Interviewer: What is the target, and where does the binder sit?

Designer: It is the periplasmic component of an ABC-type phosphate transport system from Shewanella. The site is mostly helical, mixing hydrophobic side chains with several arginines. All structures and binding outcomes here are computed rather than measured.

Interviewer: The target sequence is: MKRLIISLIAWLLVCFPVRADDALYVVVNTTNGIENLSHHEVVDIFMGRDRTFPDGNKVTVFDNSSDTETRALFYRQLVNRSLAQVSSYWARLQFSARVTQPREIGQRQALLELMNSTPSGITFVKSTELDPALKVVYKFDP

The starting minibinder, of 66 residues, is: SMWELIIEYLEQRREYYRENGTEEQREEFDRLFEEFKRLKREGRYGEAREVYLEIIEKFGDPLADI

The predicted pose of the binder on its target:
Amino acid sequence: MKRLIISLIAWLLVCFPVRADDALYVVVNTTNGIENLSHHEVVDIFMGRDRTFPDGNKVTVFDNSSDTETRALFYRQLVNRSLAQVSSYWARLQFSARVTQPREIGQRQALLELMNSTPSGITFVKSTELDPALKVVYKFDP
Amino acid sequence: SMWELIIEYLEQRREYYRENGTEEQREEFDRLFEEFKRLKREGRYGEAREVYLEIIEKFGDPLADI
Repeated sequence: MKRLIISLIAWLLVCFPVRADDALYVVVNTTNGIENLSHHEVVDIFMGRDRTFPDGNKVTVFDNSSDTETRALFYRQLVNRSLAQVSSYWARLQFSARVTQPREIGQRQALLELMNSTPSGITFVKSTELDPALKVVYKFDP
Repeated sequence: SMWELIIEYLEQRREYYRENGTEEQREEFDRLFEEFKRLKREGRYGEAREVYLEIIEKFGDPLADI
């Protein structure tokens, strides 16, 4: 009986790996005075409706394309759109000369360097990719 | 390309008006969209952009309203 119970517990532990760190954070440079953003403020910033933070200071958006799955999740959670739909959105705005798409940063190290050197910078990262140069201003629900 | 993304968007809007629009909306959208495509084929890109802006003015852009 004890050998059967131990084998069942070991089998269950192997079959149910838990990943607890799929959360997405919106982050700014640590020197930025913004402490929190609402969901609609994040939407307005990342989708080009606002060129400033709520305090009136300039915003510089970096679109994190270092991990396609993370980027897809971000836009799904932010605006309920696929990456193809986001591309269409920016094409339409740029075609009408209304706004320019945020710069895509495809390398994690380059993104962190830009965020560290840019007091007006805003981007998104996975909760496991936090860095001392970054300050969290919005958290998506897992 | 940007042009292909715009055409694909306008195809989606045409389908929307075919299912949900008045006959007047469908006819006007189809006319402007065919003119847009003709101007693009003819290489008259500035004129095609003006037709696109007319479509957006008349019909709005629900996908841009996030």

How do they meet?

Designer: The binder's three helices surround target Phe95 with Met2, Trp3, Ile6, Phe36, Arg49 and Tyr52. Its Tyr9, Asp61 and Leu63 meet target Arg92, and its tail ends with Ile66 against target Val43, Met47, Val79 and Tyr89. Both chains have an Arg49, so I always mark the target's residues.

Interviewer: What happens with aspartate in place of Tyr9, histidine in place of Ala64 and glutamate in place of Asp65?

Designer: This mutant is predicted to bind more weakly than the start, which remains our reference, the best design so far. Tyr9 lies against target Arg92 and Ala64 against target Tyr89, but the mutant has no reliable placement for comparison.

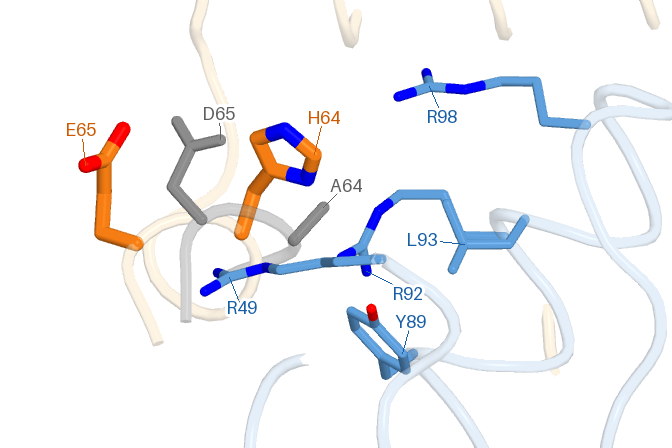
Histidine in place of Ala64 and glutamate in place of Asp65 near target Arg49 and Tyr89, with old side chains gray, new ones orange and target residues blue. These views use one predicted model apiece and draw its polar contacts as dashes; the text goes by what most predictions agree on, which may be fewer bonds.

Interviewer: And glutamine in place of Trp3, arginine in place of Leu53 and valine in place of Leu63?

Designer: They are expected to reduce affinity. The original residues touch target Phe95, Ser96 and Arg92, respectively. The new contacts are uncertain, though losing tryptophan's broad ring may cost packing.

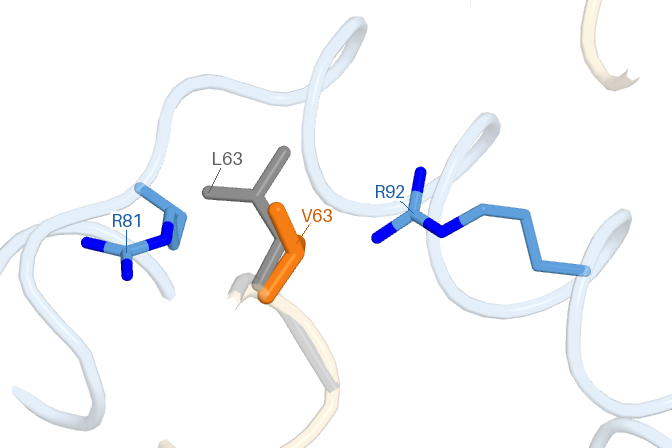
Valine in place of Leu63, near target Arg81 and Arg92.

Interviewer: What about isoleucine in place of Trp3, aspartate in place of Tyr9 and glutamine in place of Leu63?

Designer: That mutant is less likely to bind, by the model. It gives up aromatic rings against target Phe95 and Arg92, a plausible cost, but its bound arrangement is unresolved.

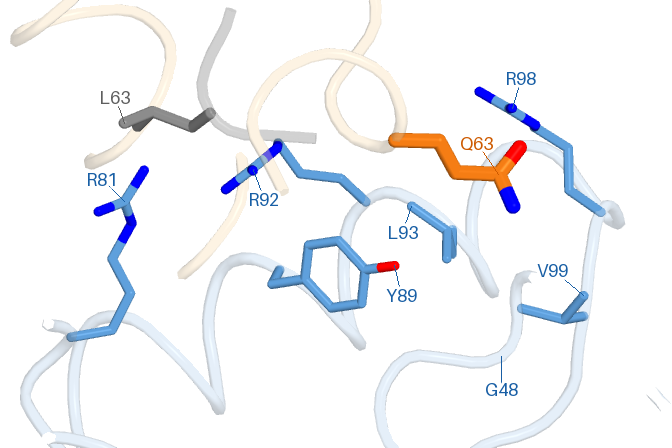
Glutamine in place of Leu63, overlaid on the reference near target Arg81, Tyr89 and Arg92.

Interviewer: Take glutamine in place of both Tyr9 and Asp61, with leucine in place of Ile66.

Designer: The combination is computed to be unfavorable. Neutral glutamine cannot keep Asp61's salt bridge to target Arg92, and leucine may fit Ile66's hydrophobic patch differently. No dependable structure settles which matters.

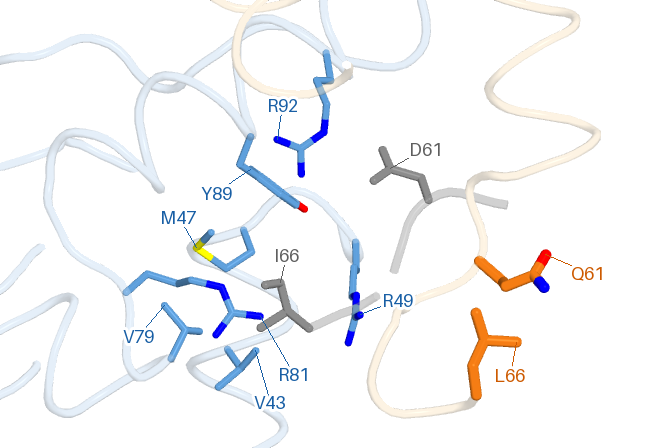
Leucine in place of Ile66 and glutamine in place of Asp61, overlaid on the reference near target Val79, Tyr89 and Arg92.

Interviewer: How about lysine in place of both Trp3 and Asp61, and methionine in place of Leu53?

Designer: These are predicted to weaken binding. The mutant's position is unclear, but a positive charge replaces the acidic partner of target Arg92, suggesting repulsion.

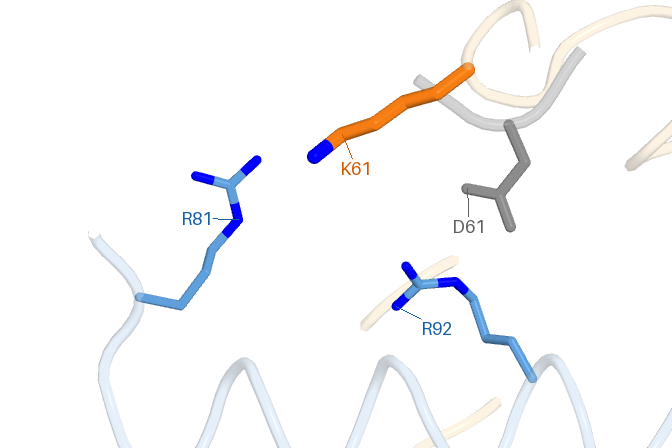
Lysine in place of Asp61, overlaid on the reference near target Arg81 and Arg92.

Interviewer: And leucine in place of Met2, arginine in place of Ala64 and glutamine in place of Asp65?

Designer: Weaker binding is predicted, with no trustworthy new contacts. The tail exchanges a small residue against target Tyr89 for a large one and becomes more positive, which may suit this arginine-rich surface poorly.

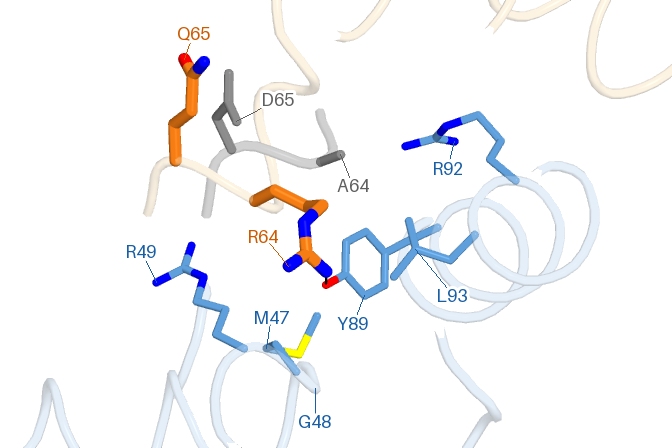
Arginine in place of Ala64 and glutamine in place of Asp65, near target Arg49 and Tyr89.

Interviewer: What of isoleucine in place of Met2, valine in place of Ile6 and aspartate in place of Leu63?

Designer: This mutant is predicted to bind more tightly and becomes the reference. Where Leu63 offers target Arg92 packing and a backbone hydrogen bond, Asp63 forms salt bridges with target Arg81 and Arg92 and touches target Tyr89. Ile2 and Val6 keep contact with target Phe95. Charge pairing may explain the gain, though no change is isolated.

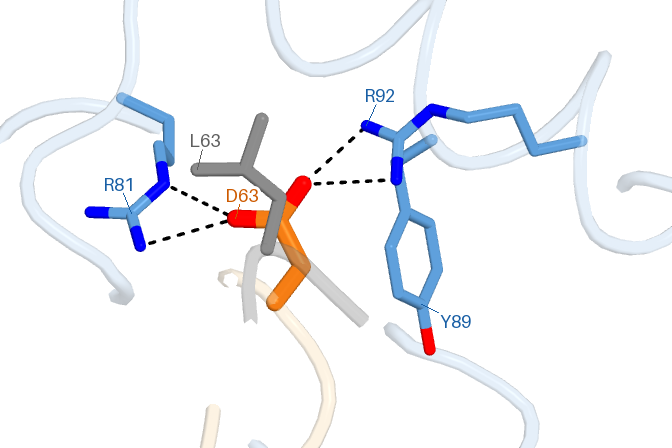
Aspartate in place of Leu63, near target Arg81, Tyr89 and Arg92.

Interviewer: Consider glutamate in place of both the binder's Arg49 and Asp63, with methionine in place of Ile66.

Designer: They are expected to reduce affinity greatly. Binder Arg49 rests on target Phe95 and donates a hydrogen bond to its backbone, which a carboxylate cannot do. The tail's contacts may suffer too, but no convincing complex emerges.

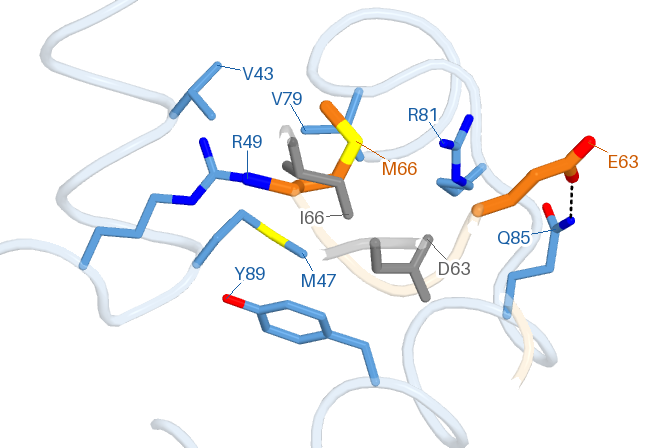
Methionine in place of Ile66 and glutamate in place of Asp63, near target Met47, Arg81 and Tyr89.

Interviewer: What does phenylalanine in place of Tyr9 do alone?

Designer: It is predicted to strengthen binding and is kept. Either ring lies against target Arg92, while Val6 gains contact with that arginine and Ile66 loses target Met47. Apparently the ring serves better without its hydroxyl, though the contacts do not clearly say why.

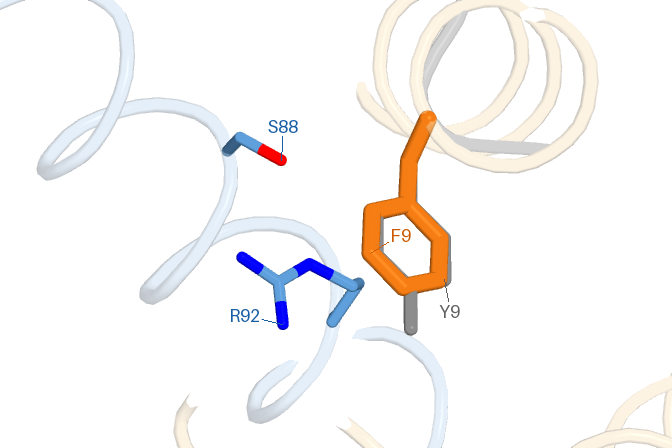
Phenylalanine in place of Tyr9, near target Ser88 and Arg92.

Interviewer: And tyrosine in place of Leu5, with asparagine in place of both Leu53 and Asp63?

Designer: By the model, this mutant is far less likely to bind. Asparagine lacks the charge behind Asp63's salt bridges, and Leu5's contact with target Ala91 may alter. Without a reliable structure, the cause stays open.

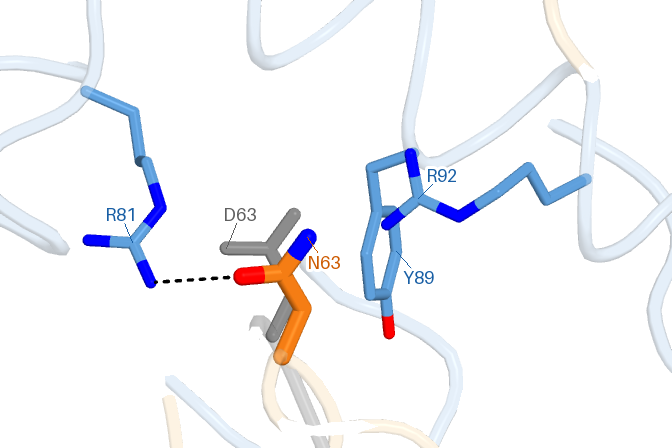
Asparagine in place of Asp63, near target Arg81, Tyr89 and Arg92.

Interviewer: What about methionine in place of Lys40, valine in place of Tyr45 and lysine in place of Ala64?

Designer: Together they are expected to enhance affinity, and all enter the reference. Neither Lys40 nor Tyr45 steadily touches the target, whereas Met40 presses against target Phe95 and Val45 grazes it. Pro62 gains a backbone hydrogen bond to target Arg81. These gains may outweigh losing position 64's backbone bond to target Arg49 and the salt bridges from Asp61 to target Arg92 and Asp63 to target Arg81.

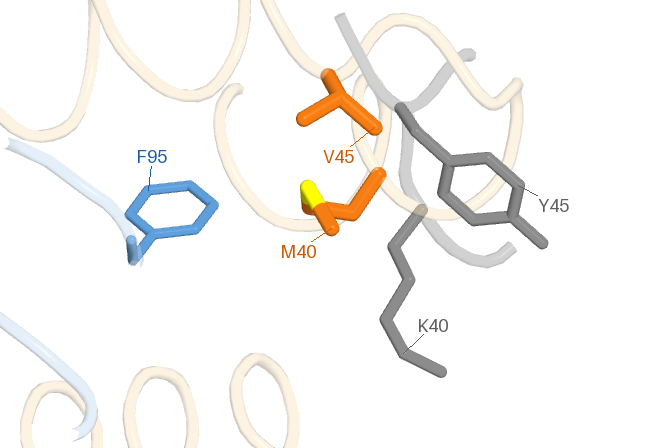
Methionine in place of Lys40 and valine in place of Tyr45, near target Phe95.

Interviewer: Suppose we have tyrosine in place of both Phe9 and Val45, and alanine in place of Arg41.

Designer: That is computed to be strongly unfavorable. Tyr9 still meets target Arg92, and neither Ala41 nor Tyr45 makes steady contact. Tyr52 loses target Ser96, and Pro62 its bond to target Arg81. The earlier preference for Phe9 may explain part of the drop.

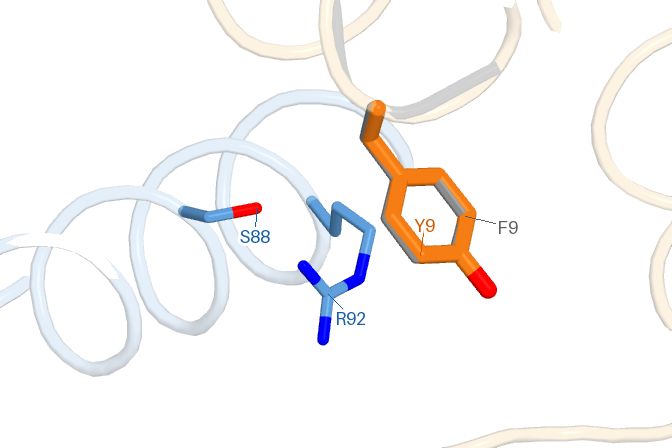
Tyrosine in place of Phe9, near target Ser88 and Arg92.

Interviewer: And glutamate in place of binder Arg49, with tryptophan in place of both Pro62 and Asp63?

Designer: Much weaker binding is predicted, with no settled placement. The side chains that bond to target Phe95's backbone and target Arg92 are gone, and the bulky rings may crowd the tail.

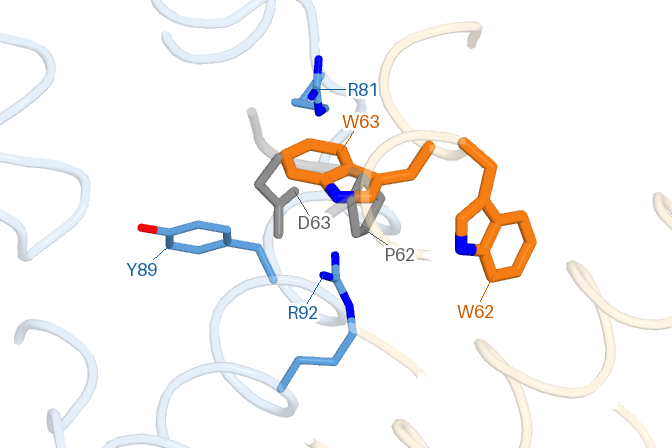
Tryptophan in place of Pro62 and Asp63, overlaid on the reference near target Arg81, Tyr89 and Arg92.

Interviewer: What about just glutamate in place of Gly46?

Designer: Predicted binding is essentially unchanged, so the reference stays. Neither residue makes lasting contact with the target.

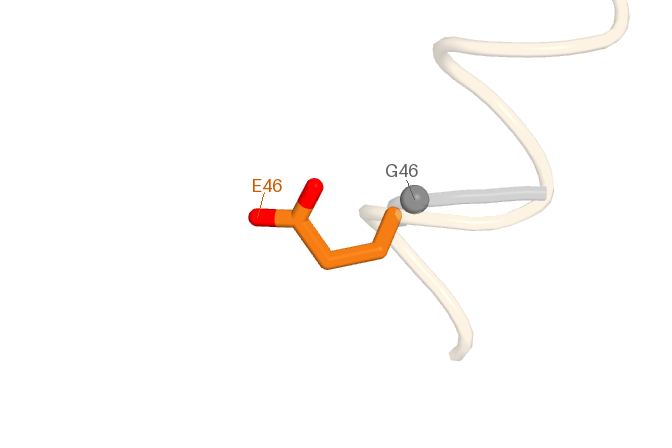
Glutamate in place of Gly46, with no target residue close enough to draw.

Interviewer: How about leucine in place of Val6, threonine in place of Phe36 and glutamate in place of Tyr52?

Designer: These are predicted to weaken binding. Position 36 loses target Phe95. Positions 6 and 52 keep it but lose target Arg92, and 52 also loses target Ser96. Thinner packing probably outweighs Leu5's added contact with target Ser87.

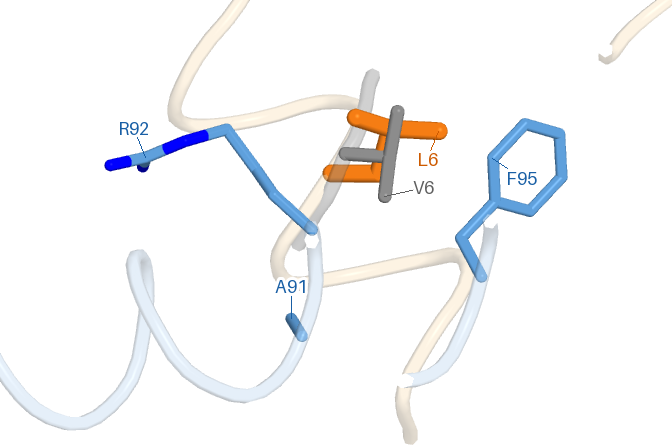
Leucine in place of Val6, near target Ala91, Arg92 and Phe95.

Interviewer: And valine in place of Ile2, isoleucine in place of Phe9 and aspartate in place of Tyr52?

Designer: This mutant is predicted to bind far more weakly. The original residues together cover target Ala91, Arg92, Phe95 and Ser96. Each replacement is smaller and may leave gaps, though the new contacts cannot be assigned.

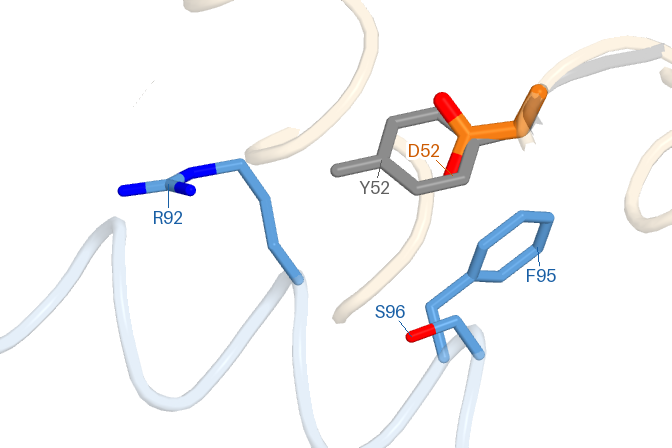
Aspartate in place of Tyr52, overlaid on the reference near target Arg92, Phe95 and Ser96.

Interviewer: Take arginine in place of Ile2, tyrosine in place of Leu5 and isoleucine in place of Phe36.

Designer: The set is expected to reduce affinity. Position 2 trades target Phe95 for target Gln94, while Ile36 stays on that ring. Tyr5 adds target Ser87 and Ser88, and Asp61 pairs with target Arg98, but Pro62 and Asp65 both release target Arg81. The additions apparently do not repay the losses.

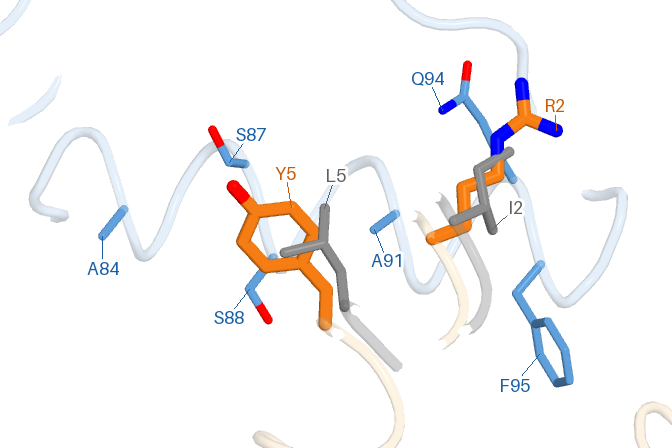
Tyrosine in place of Leu5 and arginine in place of Ile2, near target Ser87, Ala91 and Gln94.

Interviewer: What of valine in place of Phe36, glutamate in place of Gly46 and lysine in place of Leu53?

Designer: They are computed to be favorable and are carried forward. Glu46 now forms a salt bridge with target Arg98, and Lys53 rests on target Ser96, which leucine only brushes. Val36 keeps only a light touch on target Phe95. Since Glu46 alone makes little difference, any benefit from it seems to depend on the accompanying changes.

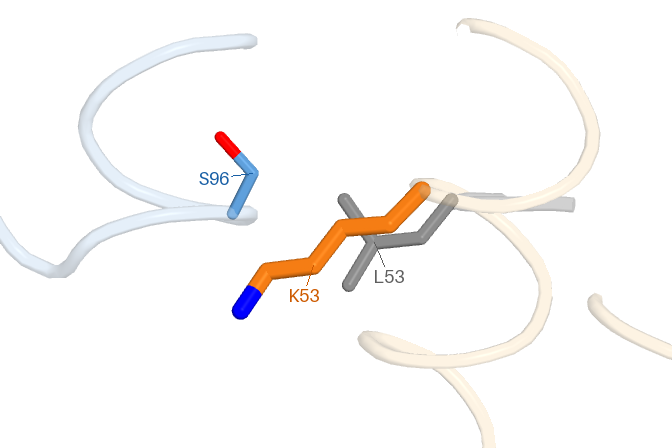
Lysine in place of Leu53, near target Ser96.

Interviewer: And tyrosine in place of Trp3, valine in place of Leu5 and glutamine in place of Phe9?

Designer: They are predicted to weaken binding sharply. Gln9 still touches target Arg92 and adds a hydrogen bond, and Val5 keeps target Ala91. However, Tyr3 hardly reaches target Phe95, Tyr52 loses target Arg92, and Lys53 loses target Ser96. The new bond seems a poor exchange for aromatic packing.

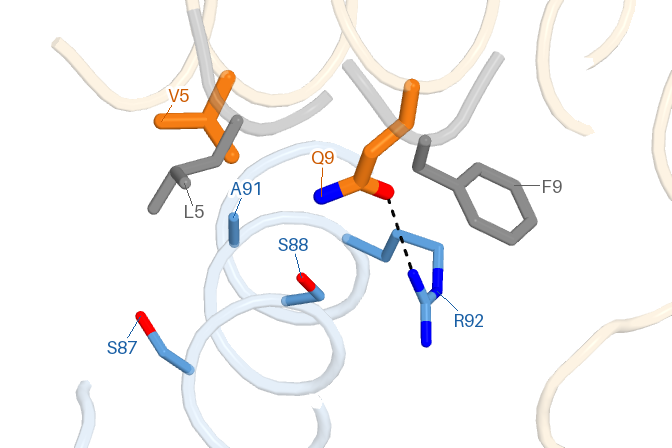
Glutamine in place of Phe9 and valine in place of Leu5, near target Ala91 and Arg92.

Interviewer: Which design comes out best overall?

Designer: The reference that gains Val36, Glu46 and Lys53 on top of Ile2, Val6, Phe9, Met40, Val45, Asp63 and Lys64. It is predicted to bind far more tightly than the start, with a confidently modelled interface. Its sequence is: SIWELVIEFLEQRREYYRENGTEEQREEFDRLFEEVKRLMREGRVEEAREVYKEIIEKFGDPDKDI

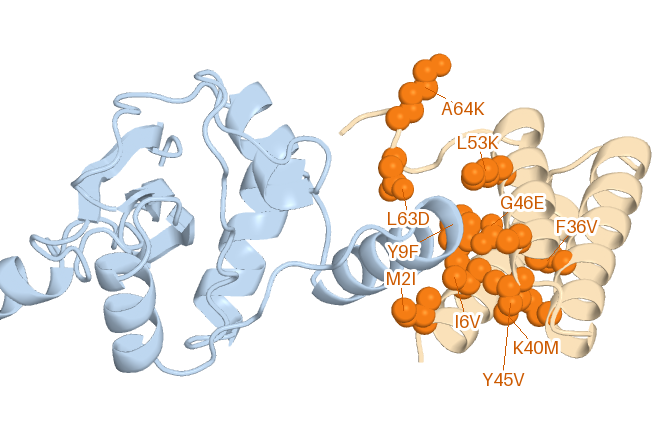
The final complex, with the target pale blue, the binder pale orange and side chains that differ from the start as orange spheres.

Interviewer: So what does this target want from a binder?

Designer: The predictions favor a hydrophobic enclosure for target Phe95, built from Ile2, Trp3, Val6, Met40 and Tyr52, with binder Arg49 bonding to its backbone. Against target Arg92 they favor phenylalanine at position 9, the only gain traced to a single change.

From grouped changes, I infer a preference for acids at 46, 63 and 65, facing target Arg98, Arg92 and Arg81 respectively, and for isoleucine at 66 against target Met47, Val79 and Tyr89. The predictions argue against small or charged replacements for the rings at 3, 9 and 52, an acid at binder position 49, and removing the charge from Asp63.